The target is a DUF3572 domain-containing protein.

Target sequence: MRQDEAEVIGVQALGWIAAKDDLLDVFMGSSGVGLDMMRENAQDPEFLASVLDFLCLDDAWVTEFCESHDLPTDRPMRARQALPGGQQVHWT

Starting nanobody, numbered sequentially along the chain: QVQLVESGGGLVQPGGRLRLSCAASGFTEEILVMQWYRQSPGTERELVAAIVIGTGATDYGDSVKGRFTISRDNAKTTVYLEMNSLKPEDTATYYCSAVTLAAEYWGRGTQVTVSS

The predicted pose of the binder on its target:
Amino acid sequence: MRQDEAEVIGVQALGWIAAKDDLLDVFMGSSGVGLDMMRENAQDPEFLASVLDFLCLDDAWVTEFCESHDLPTDRPMRARQALPGGQQVHWT
Amino acid sequence: QVQLVESGGGLVQPGGRLRLSCAASGFTEEILVMQWYRQSPGTERELVAAIVIGTGATDYGDSVKGRFTISRDNAKTTVYLEMNSLKPEDTATYYCSAVTLAAEYWGRGTQVTVSS
């Protein structure tokens, strides 16, 4: 997956999270990021990586997001791997 | 009032070209991504192309890679879909979509028919 493709998926995920009031509050609380910072960084690949990290914490969130965007359910994780820090996965 | 208006659809022969436009107006939040989806009768909606408005990053559906190109105008309020080498299977209603931090918005769609 190219980084451009991953950036698109990251922004789609951000919009999906932001449209769900409860999930948006959880994201902001866990990340320490407020709405102003989200607006400022919404298209920054490093921020989008953190958005996908958050989404991938819960399989149900991934499934719902992918269904609403007609994406294979492995696309969010593959997109995360193409964004900054994605090569740091450790299997042990 | 938020509007997404698609235009440029029509009837075209196989191998032909079309250019779709989607004009966004009335948005009070920044548009982050603009997208084209399509749906034919009896099938599920599929992603055709998307562009991150601020950076120009793009993504394409596998069935259209190399044939379609998404782009944006300098004002970042209109996106275009250049469709080349059109095939009968590209026949569909094409929908424009815009993603903001507030919601996802959808246009009414424009019909593209590829037939001899």

All structures and changes in binding described here were computed, and none was measured.

## Design 1: V52S/D59K

Given V52S/D59K in CDR2, the variant was expected to fall far short of the starting nanobody, our first reference. V52 had packed against target V8, V11 and Q43, whereas serine only grazed V8 and Q43. Lysine at 59 replaced an aspartate that sat near the like-charged target E5, and it hydrogen-bonded to target Q12, but the salt bridge to target R75 went. Binder E30 and G54 also lost their hydrogen bonds to target Q43. Weaker hydrophobic packing at 52 was a plausible cause, though the two changes could not be separated.

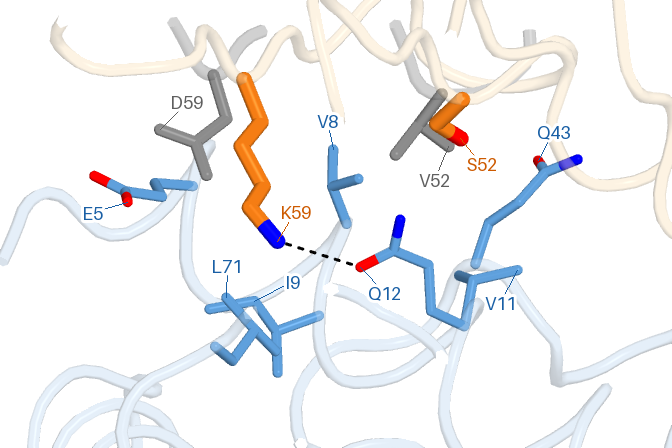
V52S/D59K near target E5, V8, V11, Q12 and Q43, with old side chains gray, new ones orange and target residues blue. In every panel, a dashed line is a polar contact in that particular model; the description keeps to bonds found in a majority of the models.

## Design 2: L32Y/V52Y

Judged against the reference, L32Y/V52Y conferred greatly diminished predicted binding. L32 in CDR1 had rested on target V11, A42 and Q43, sharing much of its patch with V52. With both tyrosines present, the nanobody could not be placed reliably. The rings may have been too bulky for that patch.

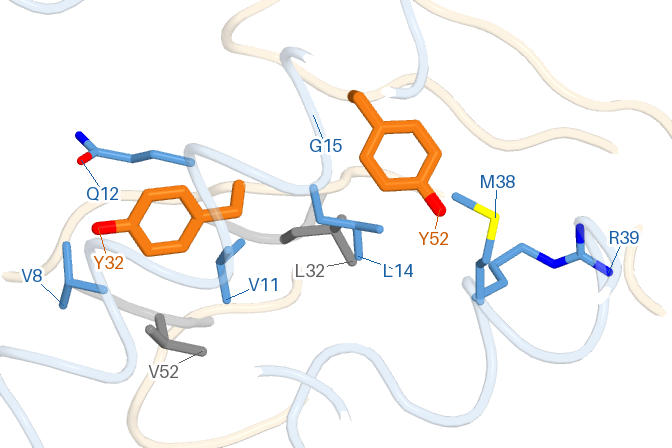
L32Y/V52Y with target V8, V11, L14, M38 and R39.

## Design 3: E30T

With E30T installed in CDR1, the nanobody was modelled as a roughly equivalent binder. Glutamate had hydrogen-bonded to target Q43, and threonine found no lasting partner, so that bond appeared to contribute little. The reference kept E30.

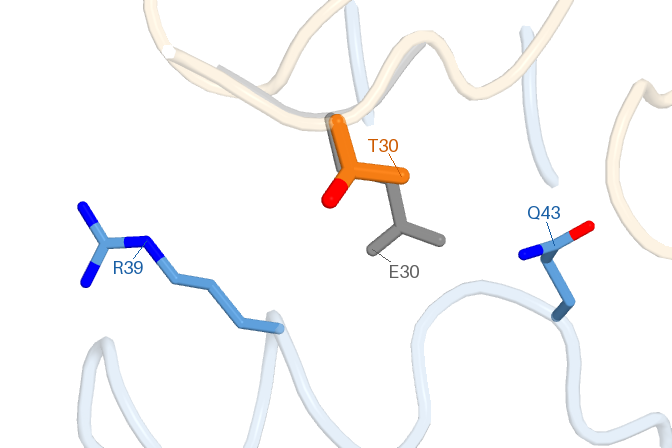
E30T with target R39 and Q43.

## Design 4: V99I

Introducing V99I into CDR3 increased the predicted affinity. Valine had only brushed target G15, while isoleucine packed against target Q12. The extra carbon probably filled a small gap along the helix while preserving the branched, hydrophobic character of the side chain. This design became the reference.

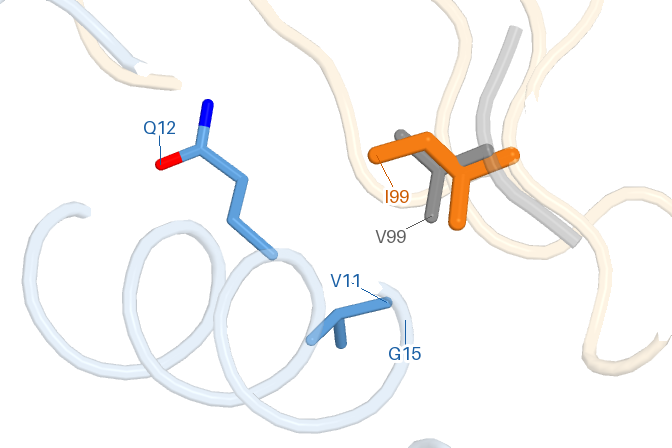
V99I with target V11, Q12 and G15.

## Design 5: V52Y/D59S

V52Y/D59S yielded a much looser binder than the reference in the prediction. The changes replaced the valine lying on target V8, V11 and Q43 and the aspartate that paired with target R75. No dependable pose emerged, so there were no new contacts to interpret. Suspicion fell on Y52, shared with design 2, but it had not yet been tested alone.

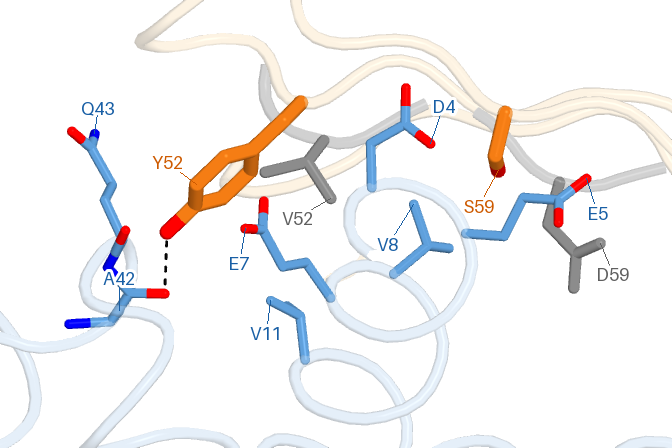
V52Y/D59S with target E5, E7, V8, V11 and Q43.

## Design 6: T55R

The variant carrying T55R in CDR2 was expected to surpass the reference. Threonine had hydrogen-bonded to target E7. Arginine formed a salt bridge with that glutamate, packed on target Q43 and P45, and made a backbone hydrogen bond to Q43. A long side chain with a positive tip seemed well suited to lying along this surface and meeting an acid. The new reference carried I99 and R55.

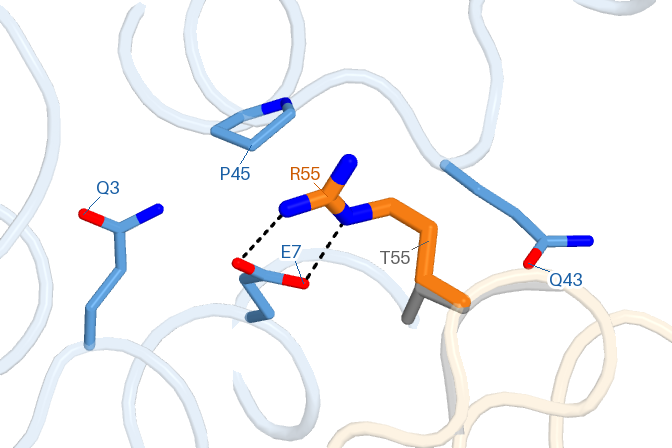
T55R with target Q3, E7, Q43 and P45.

## Design 7: A102V

Against the reference, A102V conferred no appreciable change in computed binding. Neither alanine nor valine at this CDR3 position made persistent contact with the target, so the added hydrophobic surface presumably had nothing to bury against. A102 stayed.

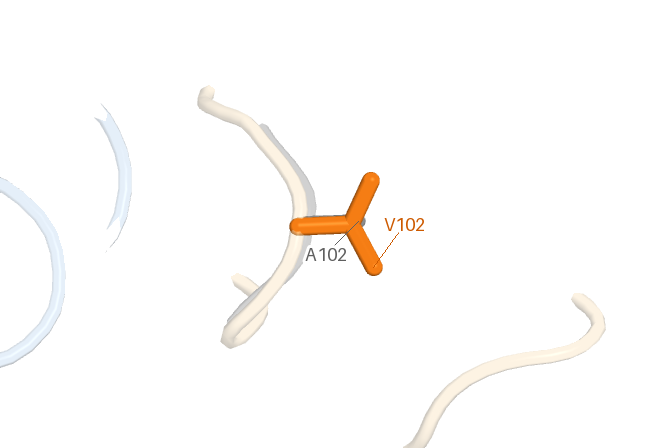
A102V, with no target residue near enough to be drawn.

## Design 8: V52Y

With V52Y alone installed, the nanobody was predicted to be a far inferior binder. Where valine had nestled against target V8, V11 and Q43, tyrosine again left no reliable pose. This change was therefore sufficient for a loss like those in designs 2 and 5, which said little about L32Y or D59S. Taken with the serine in design 1, it suggested a snug site for a compact hydrophobic residue.

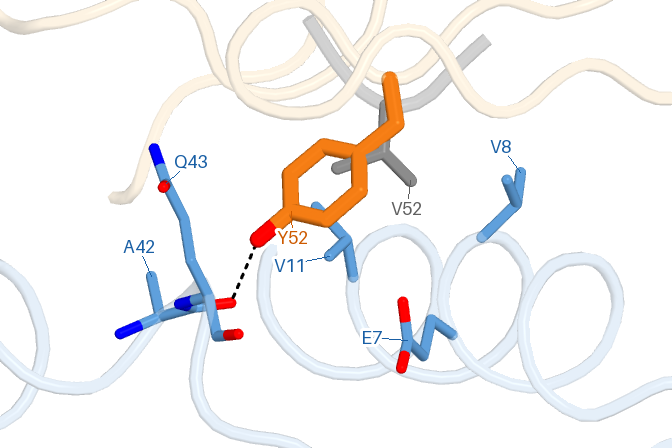
V52Y with target E7, V8, V11, A42 and Q43.

## Design 9: V33L/E104R

Introducing V33L/E104R raised the modelled affinity over the reference. In CDR1, valine had packed only on target V11, while leucine also reached V8 and Q12. In CDR3, glutamate had scarcely met target H69, while arginine packed on it and hydrogen-bonded to the backbone of target S68.

The surroundings adjusted too. Framework R45 gained a salt bridge to target D70, and binder A50 and L101 picked up target V8 and A18, respectively. Binder E30, Y37 and L47 lost hydrogen bonds to target Q43, H69 and D70, in that order. Fuller packing and a more positive charge facing an acidic target could each have helped, and neither change was isolated. Both were carried into the new reference.

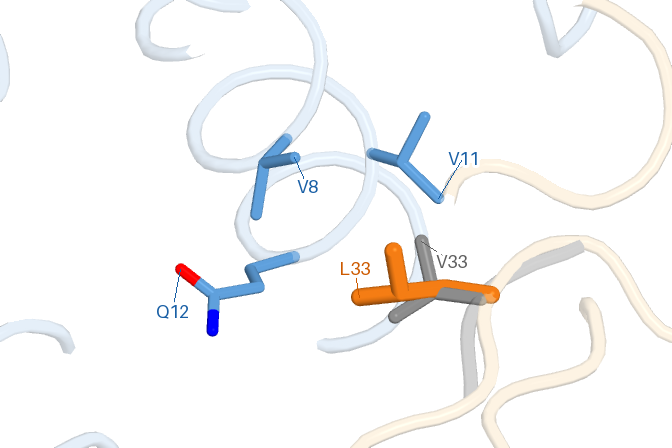
V33L with target V8, V11 and Q12.

## Design 10: R55H

R55H yielded a looser predicted binder than the reference. Histidine kept the backbone hydrogen bond to target Q43, but offered target E7 a hydrogen bond in place of the salt bridge and no longer packed on Q43 or P45. Binder Q35 also lost its hydrogen bond to target Q12. A shorter, mostly neutral side chain apparently could not do arginine's job.

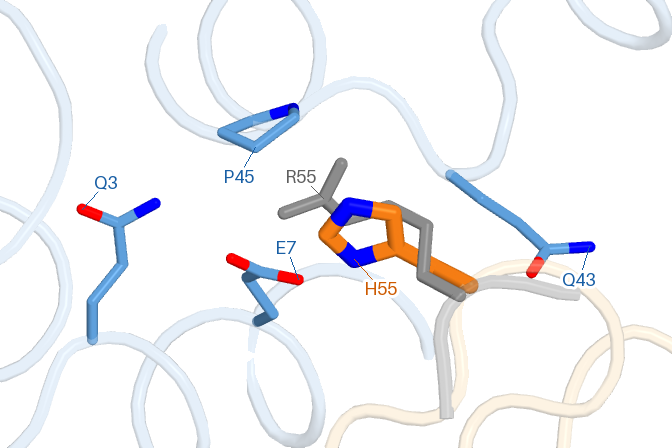
R55H with target Q3, E7, Q43 and P45.

## Design 11: R55Y

Given R55Y, the variant was expected to bind less well than the reference. Tyrosine retained the backbone bond to target Q43 and spread across target Q43, D44 and P45, while binder D59 gained a salt bridge to target R2. The salt bridge to target E7 was gone, however, and ample packing did not seem to make up for it.

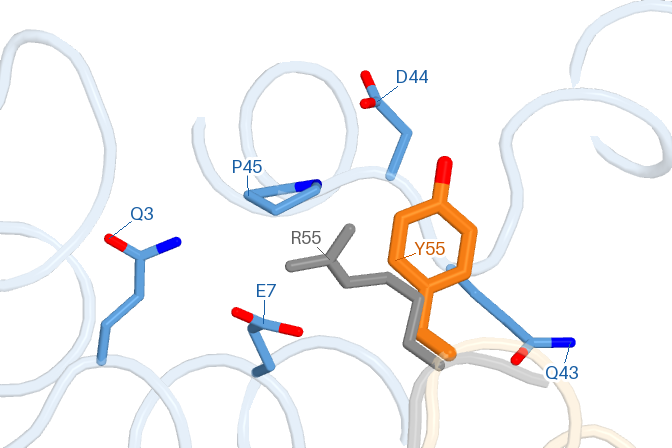
R55Y with target E7, Q43, D44 and P45.

## Design 12: R55V

Relative to the reference, R55V diminished computed binding. Valine kept the backbone bond and packing at target Q43, but reached neither target E7 nor P45. Threonine, histidine, tyrosine and valine had now all trailed arginine, and their shared lack of a salt bridge to E7 was the simplest explanation. R55 stayed.

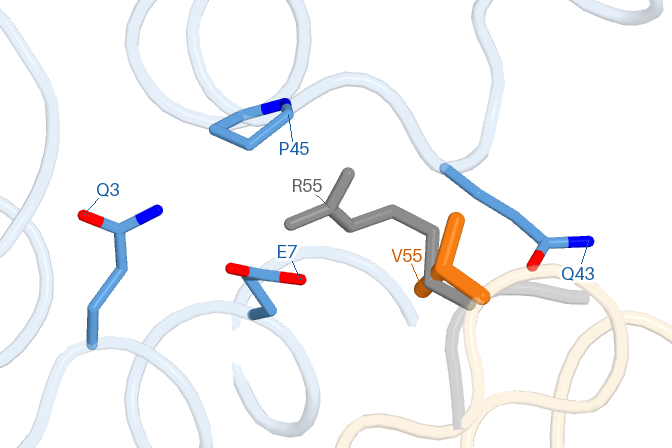
R55V with target Q3, E7, Q43 and P45.

## Design 13: G54D

With G54D in CDR2, the nanobody came out as a comparable binder in the model. Aspartate preserved glycine's backbone hydrogen bond to target Q43 and added a side-chain bond and packing there. The cost of desolvating a carboxylate may have offset those gains. The reference was unchanged.

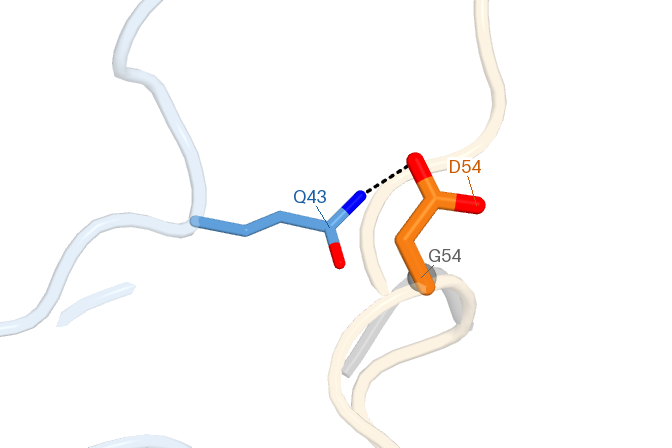
G54D with target Q43.

## Design 14: A50F/L101M

Introducing A50F/L101M sharply decreased the predicted affinity relative to the reference. A50 in CDR2 had lain against target V8, and L101 in CDR3 had packed among target L14, A18, M38 and R39. The variant had no trustworthy pose. Phenylalanine may have crowded the helix, or flexible methionine may have fitted less well than leucine, but the pair could not be disentangled.

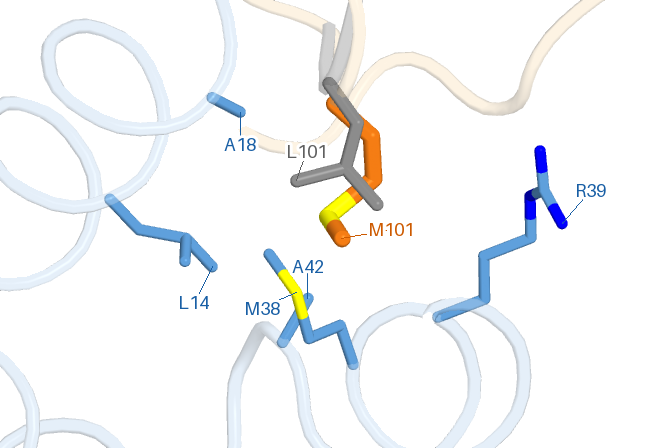
L101M, laid onto the earlier design's pose, with target L14, A18, M38, R39 and A42.

## Design 15: L101W

L101W gave a much looser binder than the reference, as computed. Tryptophan still touched target R39 and reached target L35, but gave up leucine's packing on L14, A18 and M38. Framework R45 lost its salt bridge to target D70, and binder E44 came close to that same acid. The indole was probably too large for the pocket and shifted the nanobody, a cost that new packing between R55 and target E7 did not repay.

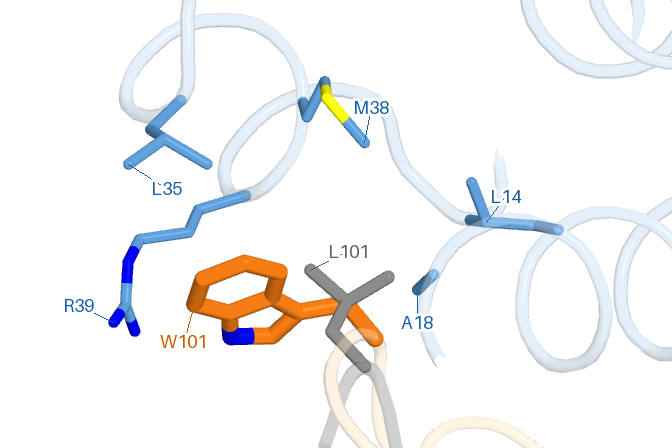
L101W with target L14, A18, L35, M38 and R39.

## Design 16: G54T

The G54T variant was expected to roughly equal the reference. Threonine kept the backbone hydrogen bond to target Q43 and added another through its side chain, while binder Q35 lost its bond to target Q12. As with aspartate, extra bonding to Q43 brought no net benefit, and glycine was retained.

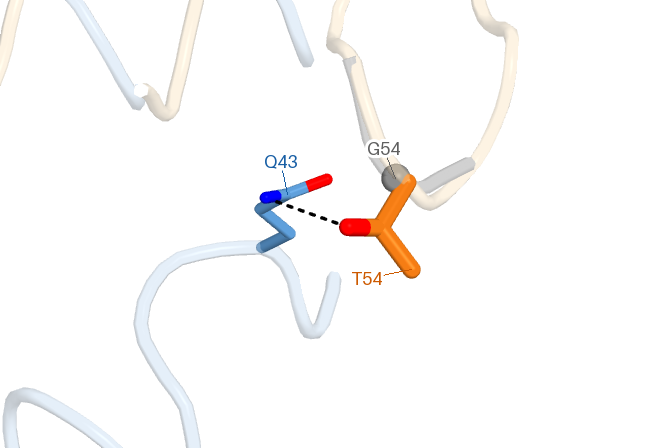
G54T with target Q43.

## Design 17: T58M

Compared with the reference, T58M in CDR2 made little difference to predicted binding. Threonine had skimmed target R2, D4, E5 and V8. With methionine came backbone hydrogen bonds to R2 and D4, while the bond from binder Q35 to target Q12 disappeared. The gains and loss may have cancelled, and T58 stayed.

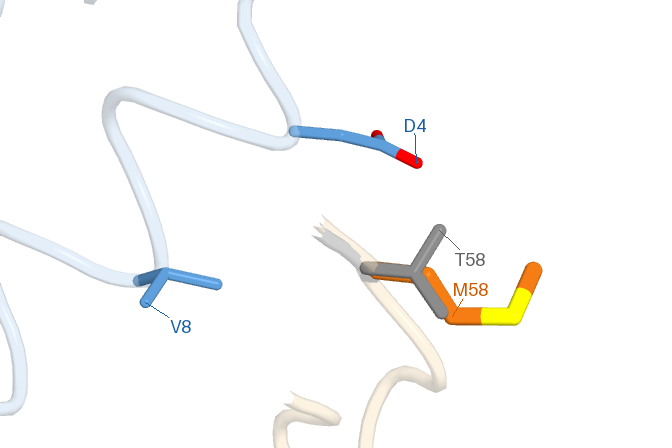
T58M with target D4 and V8.

## Design 18: I53L

With I53L installed in CDR2, the nanobody was predicted to be about as good a binder as the reference. Both isomers only grazed target Q43, so branching here probably mattered little. Binder R55 gained packing on target E7 without an evident benefit, and the change was not kept.

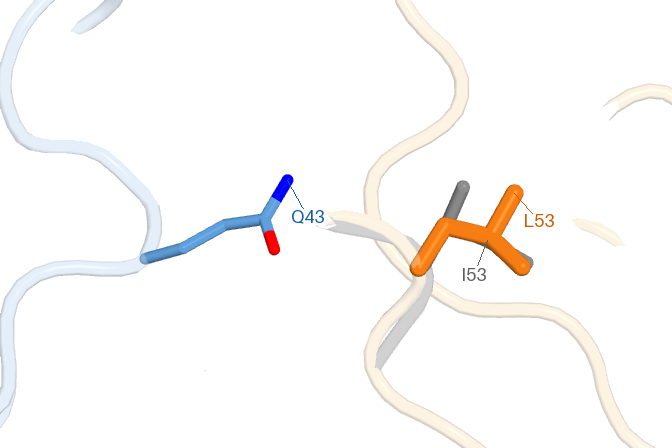
I53L with target Q43.

## What the predictions favored

The best overall was design 9, carrying V33L/T55R/V99I/E104R. It had a confidently modelled interface and was predicted to bind far better than the starting nanobody.

Final sequence: QVQLVESGGGLVQPGGRLRLSCAASGFTEEILLMQWYRQSPGTERELVAAIVIGRGATDYGDSVKGRFTISRDNAKTTVYLEMNSLKPEDTATYYCSAITLAARYWGRGTQVTVSS

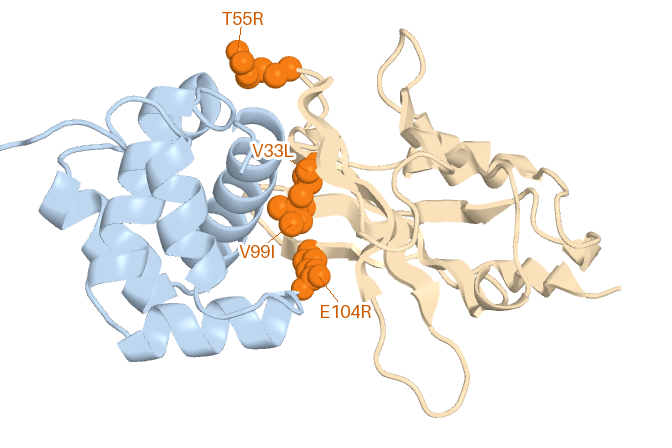
The whole final complex, with the target pale blue, the binder pale orange and side chains that differ from the start as orange spheres.

The predictions favored closely fitted aliphatic side chains on the target helix bearing V8, V11 and Q12. Binder L32, L33, A50, V52 and I99 covered that face, while L101 sat among target L14, A18, M38 and R39. Modest enlargement helped at 99 and, together with E104R, at 33. Tyrosine at 52 and tryptophan at 101 were changes to avoid, and phenylalanine at 50 and serine at 52 remained suspect from paired changes.

Around this core, the models favored complementary charge, most clearly arginine at 55 facing target E7. Binder E29 paired with target R39, framework R45 paired with target D70, and R104 engaged target S68 and H69. The substitutions tried at binder positions 30, 53, 54, 58 and 102 made little difference, even when they added hydrogen bonds. The predictions rewarded keeping the arginine at 55 and filling small gaps without forcing aromatic rings into the core.